Target, a bacterial LysR-family DNA-binding transcriptional regulator: MRRSPSMSNRDRMSVTDDHPECITMSLPDLEIDALRAFVTVAEAGGFTAAAERLGRTQSAVSVKIRKLEDMLGRRVFERTSRSLALTHDGELLMGYARRLLDLNDETVRRFTEPAAEGELRLGVAEYFLSDHLPHVLRRFAKLHPRLHIDVRVGLCNDLVSALDTGELDLVISRRDAGDSRGRAIWTEPMRWIAAPGLEIPADGPLPFCALPAPCVFRNRGLAALGETGRSWRVVYTSASVMGVQAAVRAGLGVAVLSESSVPEGVRRLGVEDGLPELGNVEMAIFGETPRNRRLAEPLVGFIVESLAAMRPARPPLALAG

Starting minibinder: MSKREEVRYRLQQFFEAEQVYLQALRRFAENPSEDTFEEYRRAFRAKAQAYEAFVEAQRRAEQ

The target site comprises helical residues (Glu126, Leu129, Asp158 and much of Met242 to Ala250), strands (Asp150 to Gly154, Tyr236, Ser238) and loops (including Leu155, Ala239 and Ser240). The binder has 63 residues and two helices, and initially cannot be placed reliably on the target. Structures and changes in binding are all predictions, not measurements. Every substitution is in the binder, and each mutant is compared with the template, the best design up to that point.

## Mutant 1

With p.Arg26His in helix 1 and p.Ser33Asp in the connecting loop, predicted affinity is essentially unchanged. Neither design has a reliable pose to interpret, and the starting sequence remains the template.

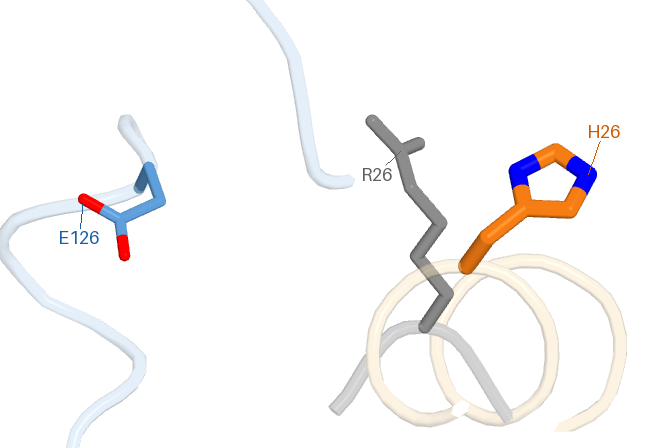
Binder p.Arg26His with target Glu126; in close-ups, old side chains are gray, new ones orange and target residues blue. These views use one predicted model apiece and draw its polar contacts as dashes; the text follows the consensus of the predictions, so the two can differ.

## Mutant 2

The helix 1 substitution p.Phe14Leu is disfavored by the calculation. Leucine offers less nonpolar surface than phenylalanine, but with placement uncertain before and after, no particular contact can be blamed. Phe14 stays.

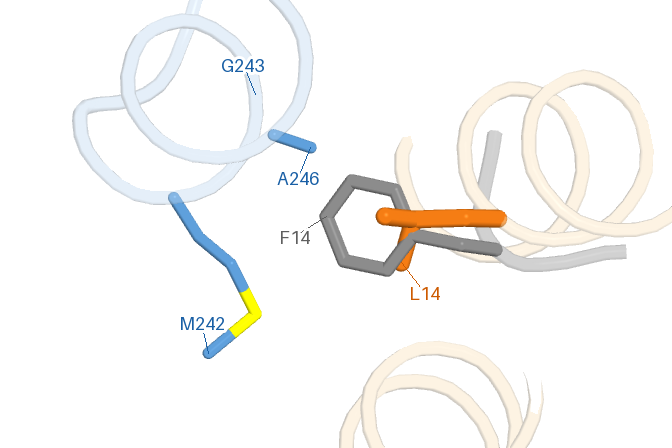
Binder p.Phe14Leu with target Met242, Gly243 and Ala246.

## Mutant 3

Predicted affinity falls with p.Glu18Arg in helix 1. The charge is reversed and the side chain lengthened, but the binding mode remains unresolved and the cause unknown. The template is unchanged.

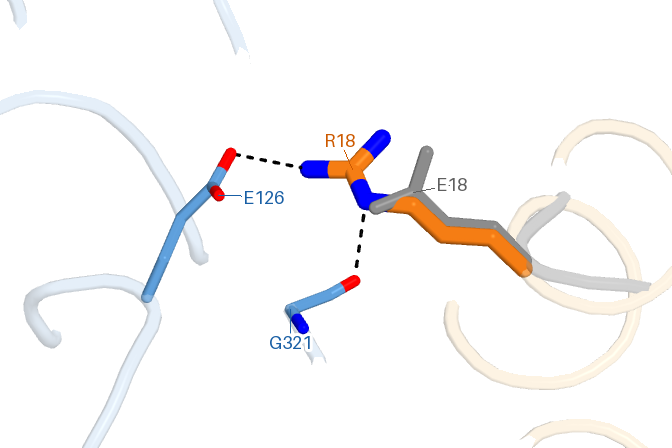
Binder p.Glu18Arg with target Glu126 and Gly321, the old binder superposed on the new pose.

## Mutant 4

Combining p.Phe15Leu and p.Glu18Lys in helix 1 lowers predicted affinity. A positive charge at position 18 again accompanies a decline, although the lost ring may also matter. No dependable pose emerges, and neither substitution is kept.

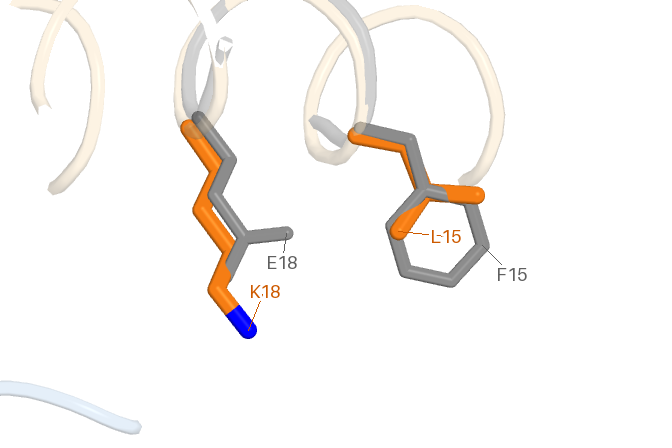
Binder p.Phe15Leu and p.Glu18Lys, the old binder superposed on the new pose, with no target residue near enough to draw.

## Mutant 5

The calculation favors p.Ala29Ser in helix 1 together with p.Phe37Lys in helix 2. The binder now adopts a defined pose, in which Lys37 forms a salt bridge with target Asp150 and Ser29 grazes target Asp158. Replacing a hydrophobic ring with a positive charge plausibly suits this acidic strand position, though the substitutions are not tested separately. This mutant becomes the template.

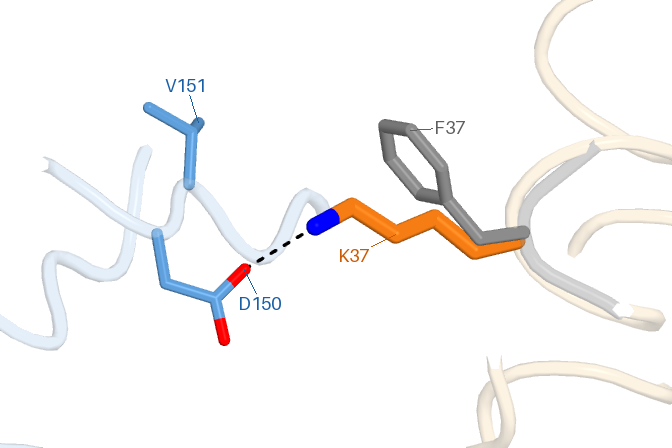
Binder p.Phe37Lys with target Asp150 and Val151, the old binder superposed on the new pose.

## Mutant 6

Predicted affinity rises with p.Glu30Arg in helix 1 and p.Pro32Gly in the loop. Glu30 has no persistent target partner, whereas Arg30 forms a salt bridge with target Asp158. Gly32, like the proline, only brushes target Arg152. Elsewhere, binder Ser29 gains a hydrogen bond to target Asp158, and binder Tyr21 settles against target Ser240. Charge complementarity is a likely contributor, but a more flexible loop may also help. Both substitutions enter the template.

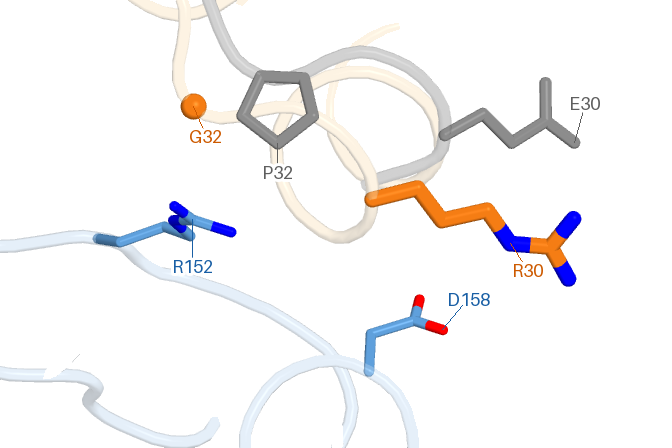
Binder p.Glu30Arg and p.Pro32Gly with target Arg152 and Asp158, the old binder superposed on the new pose.

## Mutant 7

The pairing of p.Leu22Val in helix 1 and p.Phe54Leu in helix 2 is strongly disfavored by the calculation. In the template, Leu22 rests on target Ala239, and Phe54 covers target Ala246, Arg249 and Ala250. The mutant loses its defined pose, perhaps because smaller side chains cannot reach across these alanine-rich surfaces. Neither substitution is retained.

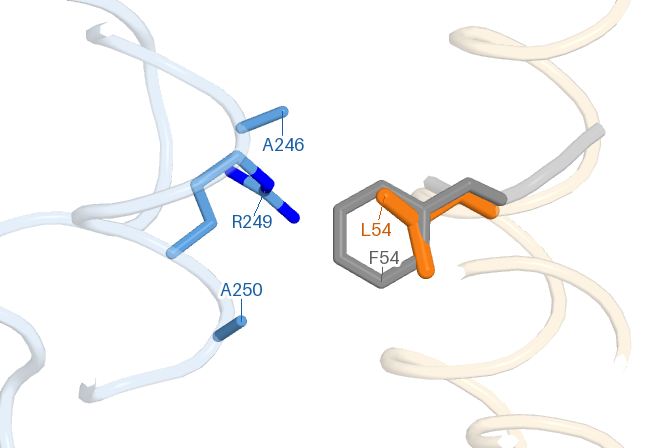
Binder p.Phe54Leu with target Ala246, Arg249 and Ala250.

## Mutant 8

With p.Lys47Leu in helix 2, predicted affinity rises sharply. Lys47 forms a salt bridge with target Glu126, hydrogen-bonds to target Ser240 and lies against target Met242; leucine keeps only the methionine contact. Binder Phe44 now also meets Met242, while binder Glu18 loses a hydrogen bond to target Ser240 and gains one to target Tyr236.

The lysine's polar bonds may not repay the cost of removing water from its charge, whereas leucine suits the nonpolar methionine. This mutant is the new template.

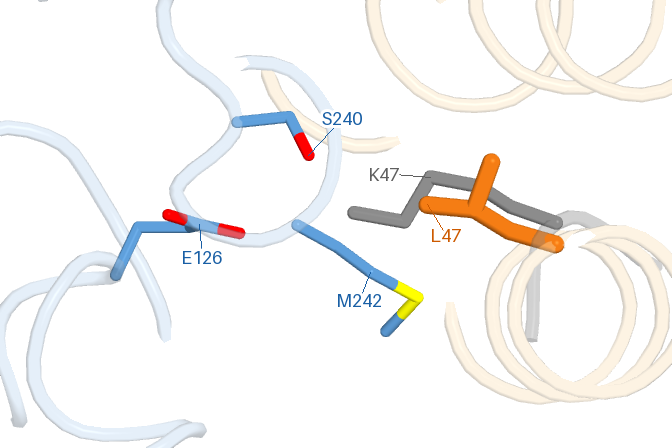
Binder p.Lys47Leu with target Glu126, Ser240 and Met242.

## Mutant 9

Introducing p.Glu34Pro and p.Arg41Leu into helix 2 leaves predicted affinity about level. Proline removes a negative charge near target Asp150 without making a lasting contact, and neither residue at position 41 steadily engages the target. Relieving the apparent repulsion brings no net benefit in this combination, so the template stands.

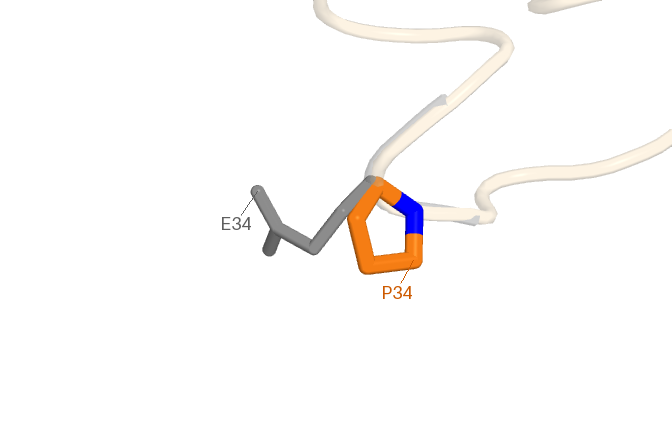
Binder p.Glu34Pro, with no target residue near enough to draw.

## Mutant 10

Predicted affinity drops steeply with p.Leu22Met in helix 1 and p.Ala48Ile in helix 2. Met22 lies against target Ala239 and Ser240, as leucine does, and Ile48, like alanine, only skims target Met242. Binder Glu18 regains its hydrogen bond to Ser240, but binder Phe44 loses contact with Met242. Added bulk may disturb the fit around that methionine, though these modest shifts do not fully explain the decline. The mutant is discarded.

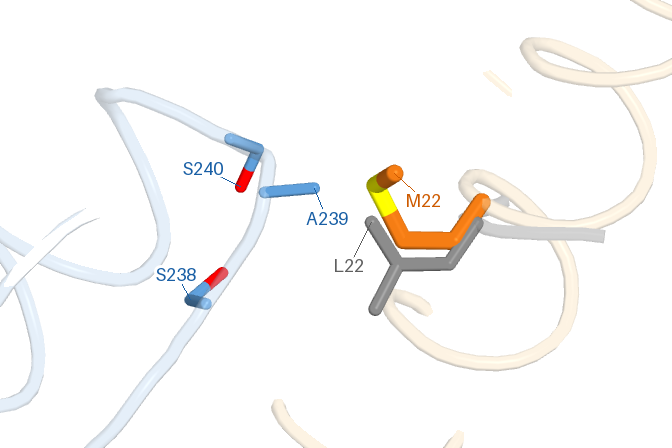
Binder p.Leu22Met with target Ser238, Ala239 and Ser240.

## Mutant 11

The calculation heavily disfavors p.Phe15Ala with p.Glu18Arg, both in helix 1. In the template, Phe15 contacts target Tyr236, and Glu18 hydrogen-bonds to target Tyr236 and Ser238. The mutant cannot be placed reliably. Removing the ring and exchanging a hydrogen-bond acceptor for a long donor probably undoes this patch. The template is kept.

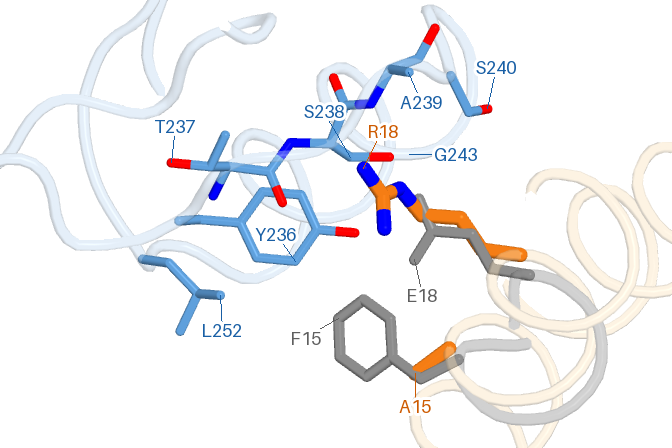
Binder p.Phe15Ala and p.Glu18Arg with target residues including Tyr236, Ser238 and Ser240, the mutant superposed on the earlier pose.

## Mutant 12

A large fall in predicted affinity follows p.Tyr21Glu in helix 1 and p.Phe44Leu in helix 2. Tyr21 hydrogen-bonds to target Glu126 and rests against it and target Ser240, while Phe44 covers target Leu129 and Met242. No reliable pose survives. Glutamate would bring like charge toward Glu126, and leucine would cover less nonpolar surface; either could be responsible. Both aromatic residues stay.

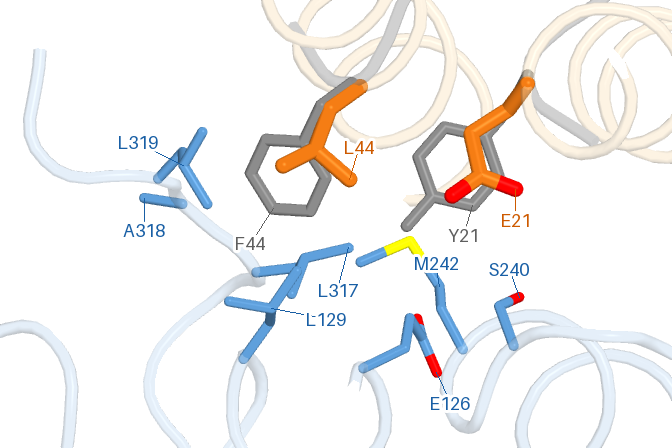
Binder p.Tyr21Glu and p.Phe44Leu with target residues including Glu126, Leu129, Ser240 and Met242.

## Mutant 13

Together, p.Glu18Asp in helix 1 and p.Lys37Arg in helix 2 lower predicted affinity. Asp18 preserves the hydrogen bonds to target Tyr236 and Ser238 and adds target Ser240. Arg37 keeps the salt bridge to target Asp150 and also bonds to the backbone of target Val151. Binder Leu25 gains contact with target Leu155, while binder Leu22 leaves Ser240. These mostly added contacts do not explain the decline, and the template is unchanged.

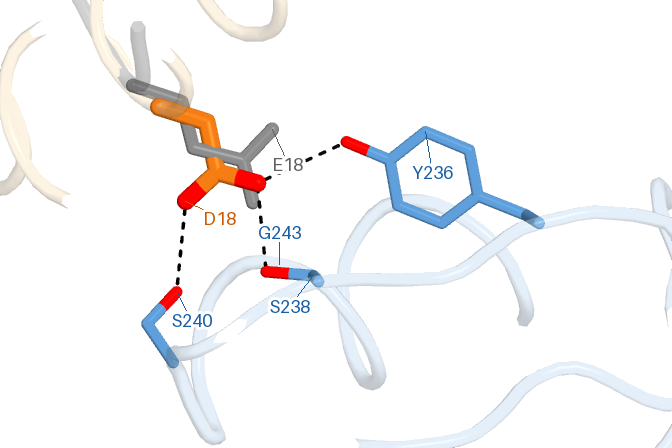
Binder p.Glu18Asp with target Tyr236, Ser238, Ser240 and Gly243.

## Mutant 14

The helix 1 pair p.Phe15Trp and p.Glu18His is strongly disfavored by the calculation. Trp15 extends the contact with target Tyr236 to target Ala246 and Ala247. His18 keeps the hydrogen bond to target Ser238 and meets target Gly243, but loses the bond to Tyr236. Binder Leu22 also parts from target Ser240. The new rings may crowd this region, or the carboxylate may be missed. Neither is carried forward.

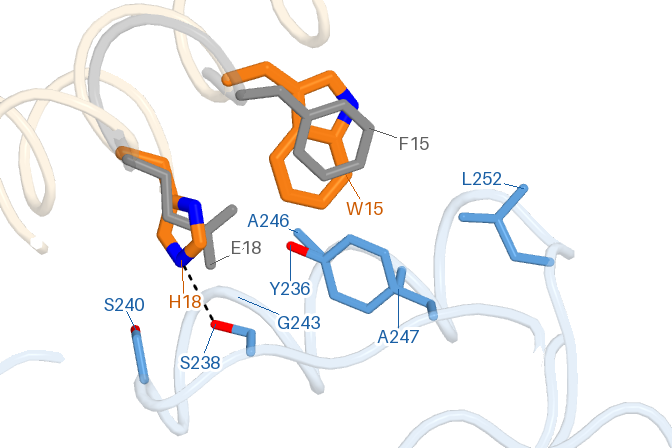
Binder p.Phe15Trp and p.Glu18His with target residues including Tyr236, Ser238, Gly243, Ala246 and Ala247.

## Mutant 15

For p.Val55Asp in helix 2, predicted affinity falls sharply. Valine lies against target Arg249, and aspartate forms a salt bridge with it instead. However, binder Tyr51 loses contact with target Gln245 and Arg249, and binder Gln58 loses a hydrogen bond to Arg249. The arginine seems more useful as a packing surface and glutamine partner than as a counter-charge. Val55 stays.

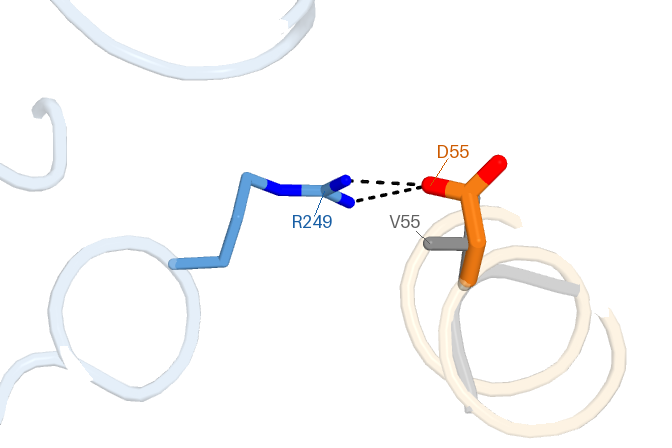
Binder p.Val55Asp with target Arg249.

## Mutant 16

The helix 1 substitution p.Gln12Met makes no appreciable difference to predicted affinity. Neither side chain consistently reaches the target, so the added hydrophobicity presumably finds no partner. The template is retained.

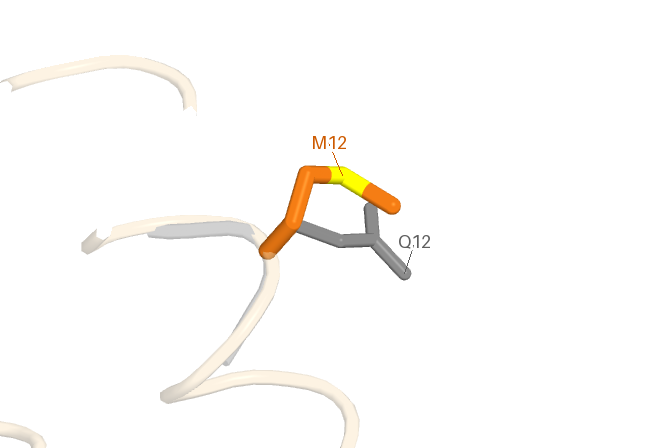
Binder p.Gln12Met, with no target residue near enough to draw.

## Resulting design and target preferences

The best design is mutant 8, which carries p.Ala29Ser, p.Glu30Arg, p.Pro32Gly, p.Phe37Lys and p.Lys47Leu. It has a confidently modelled interface and far higher predicted affinity than the start.

Final sequence: MSKREEVRYRLQQFFEAEQVYLQALRRFSRNGSEDTKEEYRRAFRALAQAYEAFVEAQRRAEQ

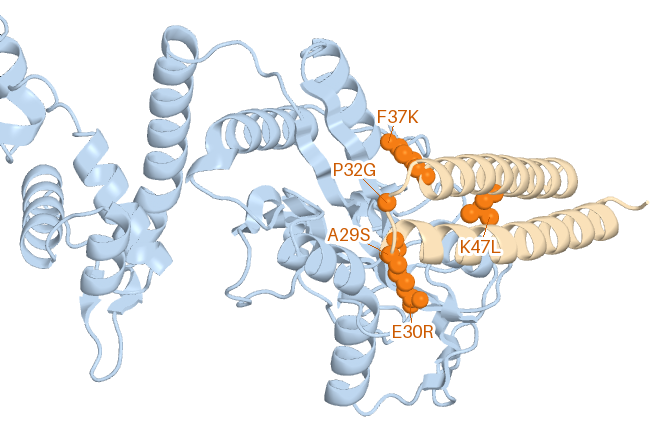
The final complex, with the target pale blue, the binder pale orange and side chains differing from the start as orange spheres.

The predictions favor nonpolar coverage of the target helix running from Met242 to Ala250. Binder Phe14, Phe44, Leu47 and Tyr51 gather around target Met242, while binder Leu11, Phe54 and Val55 cover the region of target Arg249 and Ala250, with binder Gln58 hydrogen-bonding to Arg249. Binder Leu25, Phe28 and Tyr40 add packing at target Val153.

Polar groups are favored at particular places: binder Lys37 opposite target Asp150, Ser29 and Arg30 at target Asp158, Tyr21 at target Glu126, and Glu18 at target Tyr236 and Ser238, alongside binder Phe15 and Leu22. Most of these preferences rest on paired substitutions, so individual contributions are uncertain.

The calculations argue against lysine at binder position 47 and aspartate at 55, although each forms a salt bridge. They also disfavor the tested mutants that shrink interface aromatics or replace Phe15, Glu18 or Leu22. On this target, an added polar bond appears worthwhile only when the surrounding packing is preserved.